User: An arginine sits on one of the target's helices, in a mostly helical site that mixes charged and greasy side chains. The target is a polymerase beta nucleotidyltransferase domain-containing protein from Desulfobacteraceae: MTEDKKMIENLKKIFHELQHYFIFVYLFGSLARKDHTESSDLDIAVYVEENIKQDYFDIKSELYLQLSRALKINRIDIVVMNQCQNLMLLNNIITHGQLIYEKDQSARIEYEQKISHNAIDFKHQRKRVMGV

The starting binder is a nanobody: QVQLVESGGGLVQSGDSLRLSCTASGRTISSFIMGWYRQAPGKRRELVADIPIVDNTNYADSVKGRFTISRDNTKDTVYLQMNSLKPEDTAVYYCNALRLLPSGEYWGKGTQVTVSS

In silico complex, binder last:
């Protein structure tokens, strides 16, 4: 079993134990593309349950610690998709990322359609202003 | 709301083996980082080993190669196999259950391990 495959299996197990907090989770960046090196970051995007009373900063910080302890990795980037305003990043995540956890498929598909639509609109607006 | 009970401590001679057990009640341990800590007289409590919800175990340098932590989630039990015991391993050994999301931490009352020359 490859190190990348074992990492993904471990992530799935971790997020299964955390299912109360998250609706869906993507792996993105170099690990999702399977060109991971020993110095590669772990890049995780999460969509948090809407009714969780803990704020997103605390959830992100505690998730970081949980992943770092569980996986022995110190360079972990976590995107909380609920509050992220970088449309190009979000579009890249939903298009090229690997879905590793999903509790509610309808919610995920609705979110992906929203991001895809907004990303198309943003590209058109940028082209009008910048000519690219 | 999690209660941890250690067992398996005792008096042994240098070079002997012991196996510690820690059984949880109140909640399953599957979402916890389980660990063993020890405190020798006059010293601070120190981490001996821990095992996260995935099996990426961690050990103090002083016990690597001699001690093995393992868990059985079906029995809500974590184990510490201690081989090649030395007098410097003499301490009270404490079971710890740590969950980081949502945060929660629980300690056992400890079990004495005494290693004579």
């Amino acid at each position: 079993m490859t190190e990348d495959k074992k990492m993904i299996e471990n992530l799935k197990k971790i997020f299964h134990e955390l299912q109360h907090y998250f609706i869906f989770v993507y792996l993105f960046g170099s690990l999702a593309r399977k060109d991971h090196t020993e110095s590669s970051d772990l890049d995780i995007a999460v969509y948090v349950e809407e009714n969780i009373k803990q704020d997103y900063f605390d959830i992100k910080s505690e998730l970081y610690l949980q992943l770092s302890r569980a996986l022995k990795i110190n360079r972990i980037d976590i995107v909380v998709m609920n509050q992220c305003q970088n449309l190009m990043l979000l579009n890249n995540i939903i298009t090229h990322g690997q879905l590793i956890y999903e509790k509610d498929q309808s919610a995920r598909i609705e979110y992906e359609q929203k991001i895809s639509h907004n990303a198309i609109d943003f590209k058109h607006q940028r082209k009008r202003v910048m000519g690219v | 709301q999690v209660q941890l009970v250690e067992s398996g401590g005792g008096l042994v001679q240098s070079g002997d083996s012991l196996r510690l057990s820690c059984t949880a009640s109140g909640r399953t341990i599957s979402s916890f980082i389980m660990g063993w800590y020890r405190q020798a007289p006059g010293k601070r409590r120190e981490l001996v080993a821990d095992i996260p919800i995935v099996d990426n175990t961690n050990y103090a340098d002083s016990v690597k190669g001699r001690f093995t932590i393992s868990r059985d989630n079906t029995k809500d039990t974590v184990y510490l196999q201690m081989n090649s015991l030395k007098p410097e391993d003499t301490a009270v050994y404490y079971c710890n259950a740590l969950r980081l999301l949502p945060s929660g931490e629980y300690w056992g009352k400890g079990t004495q391990v005494t290693v004579s020359s």

How do they meet?

Expert: All structures and outcomes here are computed, not measured. With both chains numbered sequentially, that arginine is target R69, paired with binder D50. The nanobody's CDR2 loop reaches target residues from N10 to E17, plus A70 and K72, while CDR3 lies against Y21, E62 and L65. Each round compares a changed nanobody with the baseline, the best design so far.

User: Is the L98E version a better binder than the baseline?

Expert: No, they are predicted to be on par, so L98 stays. This CDR3 leucine only grazes target R69. Glutamate forms a salt bridge there, with no evident net benefit.

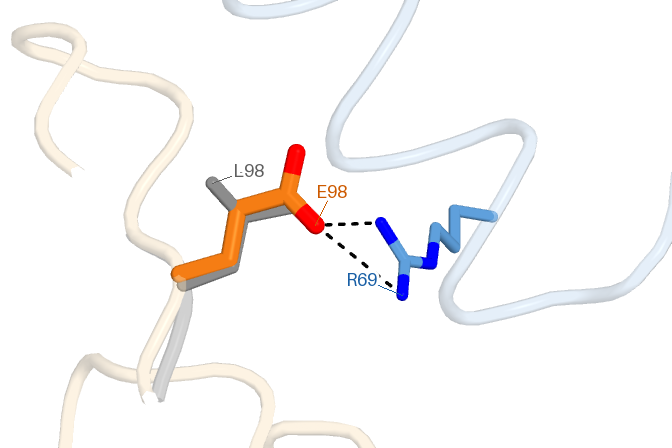
L98E beside target R69, with the old side chain gray, the new one orange and target residues blue. Throughout, dashed lines are the polar contacts of just the one model drawn; only those that persist from model to model count as bonds in the text.

User: Is L100K a gain-of-binding change?

Expert: No, it is predicted to lose binding. In CDR3, L100 rests on target L65 and Q66, whereas the lysine version cannot be placed reliably. A charge probably suits that patch less than leucine does.

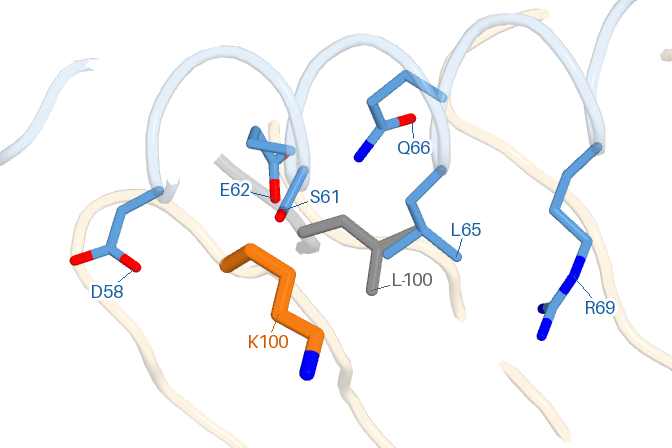
L100K with target D58, S61, E62, L65, Q66 and R69.

User: Does P102V favor binding or disfavor it?

Expert: It disfavors it in the prediction. The CDR3 proline lies against target Y21, and valine leaves the binding position uncertain. Proline's rigid ring may help shape the loop.

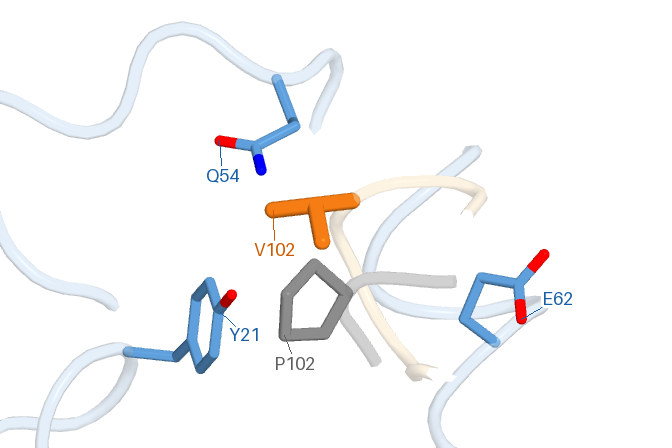
P102V with target Y21, Q54 and E62.

User: Does binding rise after V54I?

Expert: Yes, predicted binding rises, and V54I enters the baseline. Both side chains at this CDR2 position touch target N10, K13, I14 and A70, but isoleucine's extra carbon probably fills the space better. Elsewhere, binder P52 gains contact with target R69, and binder L101 gains backbone hydrogen bonds to target Y21 and E62.

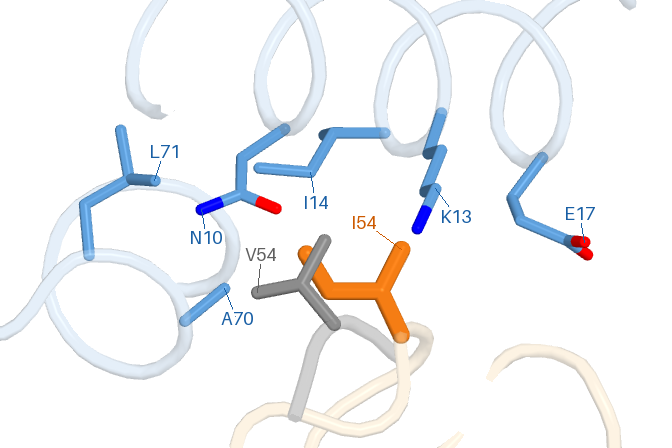
V54I among target N10, K13, I14, E17, A70 and L71.

User: Do I33E and P52T together make a better or a worse binder?

Expert: A far worse one, by prediction. I33 in CDR1 covers target L65, Q66 and R69, and P52 in CDR2 touches R69 and A70. With both replaced by polar residues, no dependable arrangement emerges. This round cannot divide the blame.

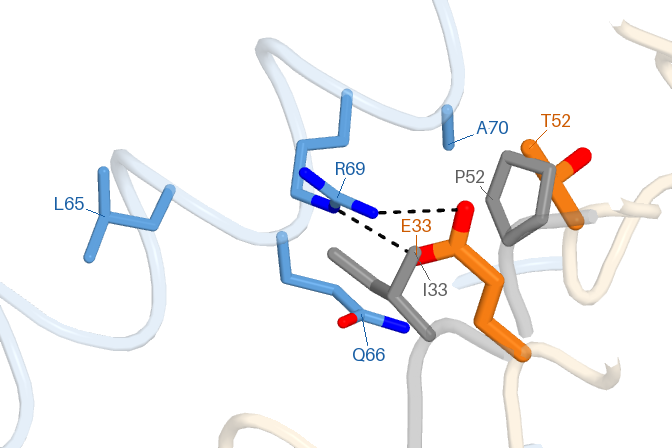
I33E and P52T with target L65, Q66, R69 and A70.

User: Is the D50G version better than the baseline?

Expert: No, it is predicted to be much poorer. Glycine removes the CDR2 salt bridge to target R69, and the complex becomes uncertain. Lost charge pairing or a looser backbone could be responsible.

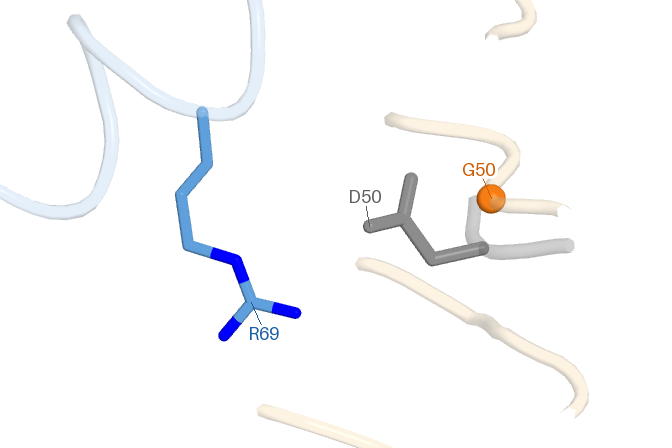
D50G beside target R69.

User: Is L98E a gain-of-binding change now that I54 is in place?

Expert: No, predicted binding drops sharply. In this baseline L98 leans on target L65, and the glutamate version finds no convincing fit. The same change was neutral earlier, perhaps because leucine then lacked this greasy contact to lose.

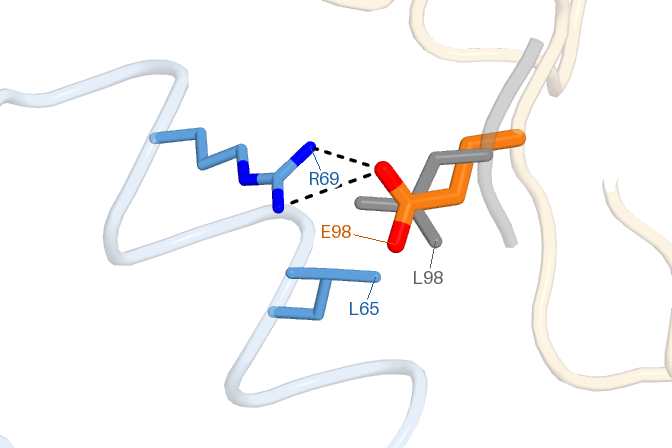
L98E with target L65 and R69.

User: Does T57Q favor binding or disfavor it?

Expert: Neither, the prediction suggests, so T57 stays. This CDR2 position hydrogen-bonds to target K72 through its backbone, which glutamine does equally well. Neighboring binder N58 loses a hydrogen bond to K72 at no apparent cost.

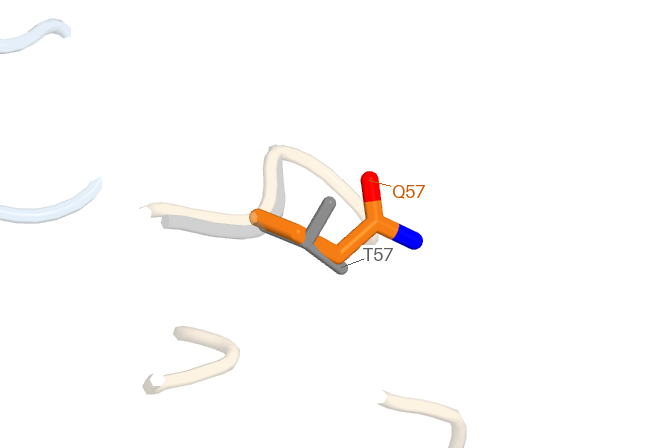
T57Q, with no target residue near enough to be drawn.

User: Does binding rise after P52E?

Expert: No, it is predicted to fall. Glutamate keeps proline's contacts with target R69 and A70 and adds a salt bridge to R69, but the nanobody shifts. Binder S30 gains a hydrogen bond to target E17, and binder L101 reaches target F22 and L63. Meanwhile binder I33 leaves target L65 and Q66, and binder I53 leaves target L18. Those losses seem to outweigh the gains.

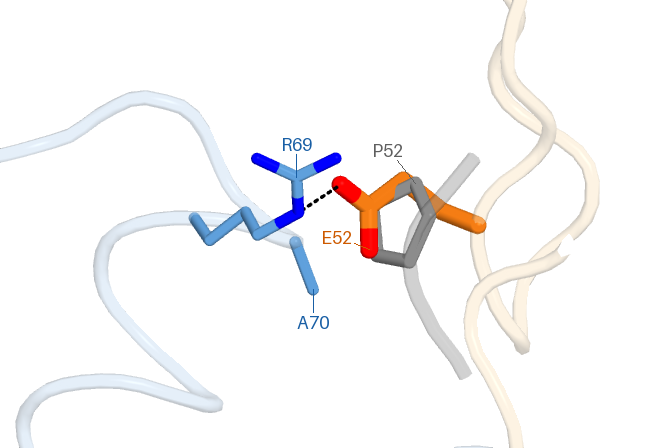
P52E with target R69 and A70.

User: Does I33F make a better or a worse binder?

Expert: A much worse one, as modelled. Isoleucine fits against target L65, Q66 and R69, while phenylalanine yields no trustworthy complex. The ring may be too bulky here.

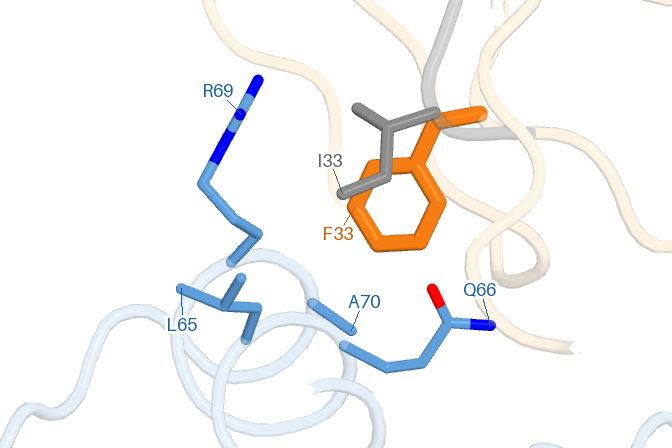
I33F with target L65, Q66, R69 and A70.

User: Is the version with T57A and L98F better than the baseline?

Expert: Yes, it is the better predicted binder, and both changes carry forward. A57 keeps the backbone hydrogen bond to target K72, and F98 takes over leucine's contact with target L65, though binder N58 loses its hydrogen bond to K72. The ring may cover L65 more fully, but neither change is tested alone.

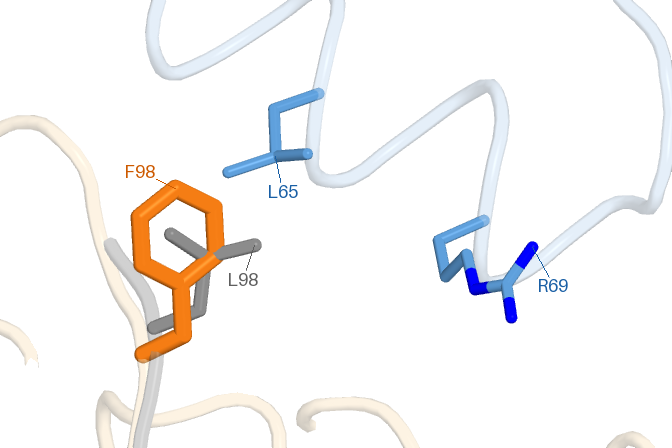
L98F with target L65 and R69.

User: Is P52M a gain-of-binding change?

Expert: No, the predicted loss is large. Proline's fit against target R69 and A70 gives way to an uncertain complex. Since glutamate also does worse, this position probably needs proline's compact, stiff ring.

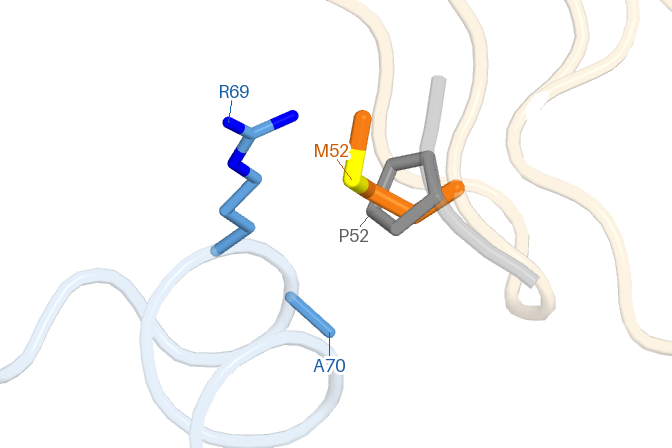
P52M with target R69 and A70.

User: Does N58K favor binding or disfavor it?

Expert: It strongly disfavors predicted binding. N58 in CDR2 hydrogen-bonds to the backbone of target R69 and touches K72. The lysine version has no reliable placement, plausibly because those two positive residues repel it.

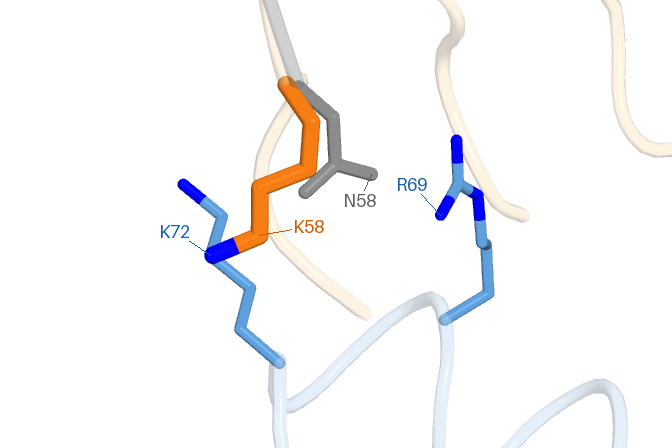
N58K laid onto the earlier design's pose, with target R69 and K72.

User: Does binding rise after N58S?

Expert: Yes, it rises in the prediction, and N58S joins the baseline. Serine gives up the bond to target R69 and only brushes K72, and binder D50 loses its salt bridge to R69. In exchange, binder S31 gains a backbone hydrogen bond to target Q66, binder I53 meets target I14, and binder N56 hydrogen-bonds to target K72. A smaller side chain may let the loops settle more closely.

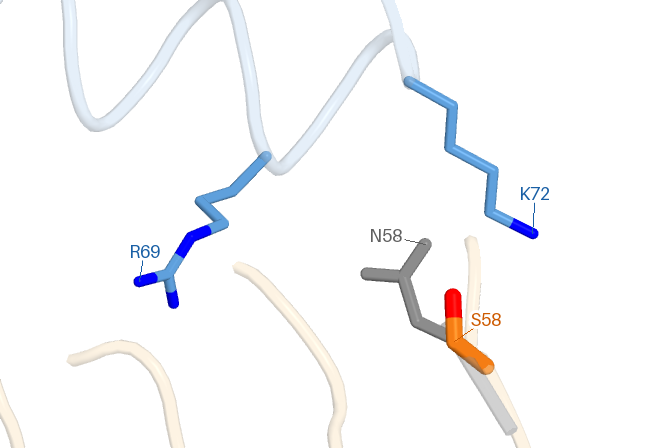
N58S with target R69 and K72.

User: Does S31P make a better or a worse binder?

Expert: Neither; predicted binding stays comparable, and S31 remains. This CDR1 residue bonds to target Q66 through its backbone, and proline preserves that bond.

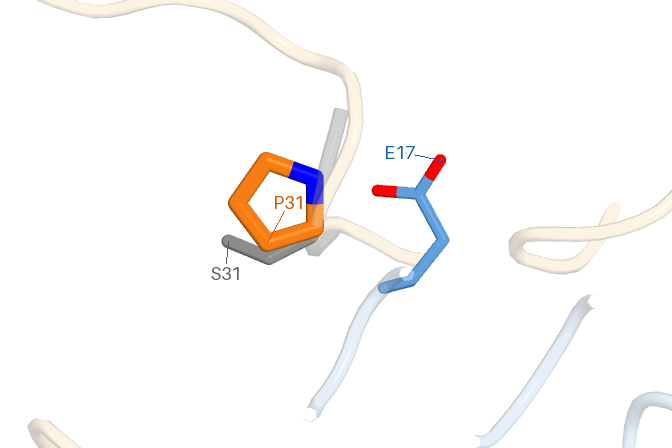
S31P near target E17.

User: Is the A57K version better than the baseline?

Expert: No, it is predicted to be far poorer. Alanine makes the backbone bond to target K72, whereas lysine leaves the docking unresolved. Glutamine was tolerated here earlier, so charge repulsion is a likelier cause than length.

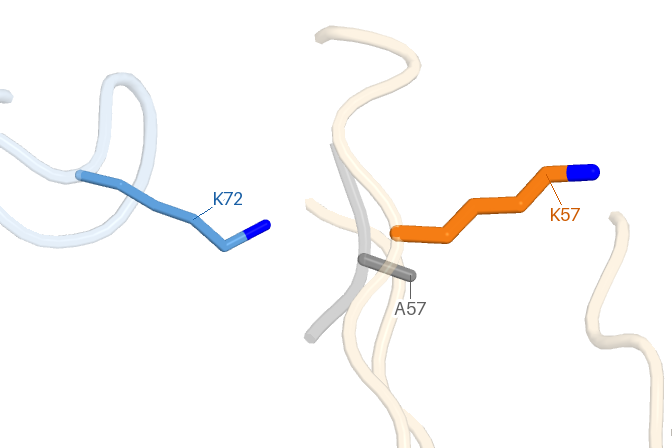
A57K beside target K72.

User: Which design is best overall?

Expert: The one carrying V54I, T57A, N58S and L98F. It is predicted to bind far better than the start, with moderate confidence in its interface: QVQLVESGGGLVQSGDSLRLSCTASGRTISSFIMGWYRQAPGKRRELVADIPIIDNASYADSVKGRFTISRDNTKDTVYLQMNSLKPEDTAVYYCNAFRLLPSGEYWGKGTQVTVSS

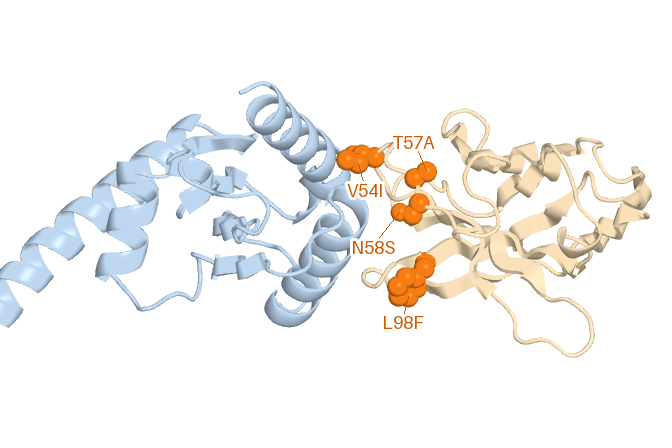
The whole final complex, with the target pale blue, the binder pale orange and side chains that differ from the start as orange spheres.

User: What does this target want from a binder?

Expert: The predictions favor well-fitted nonpolar side chains. On the binder, that means isoleucine at 54 against target I14 and A70, proline at 52 beside R69, and I33, L100 and a greasy residue at 98 around L65. Binder L101 and P102 are worth keeping for the region around target Y21. Near target K72, the predictions favor binder N56 and small, neutral residues at 57 and 58.

They disfavor lysine at binder positions 57, 58 and 100, an aromatic ring at 33, and glycine in place of D50, even though the final design lacks that aspartate's salt bridge. Target R69 invites extra acidic partners, but none of those tried improves predicted binding.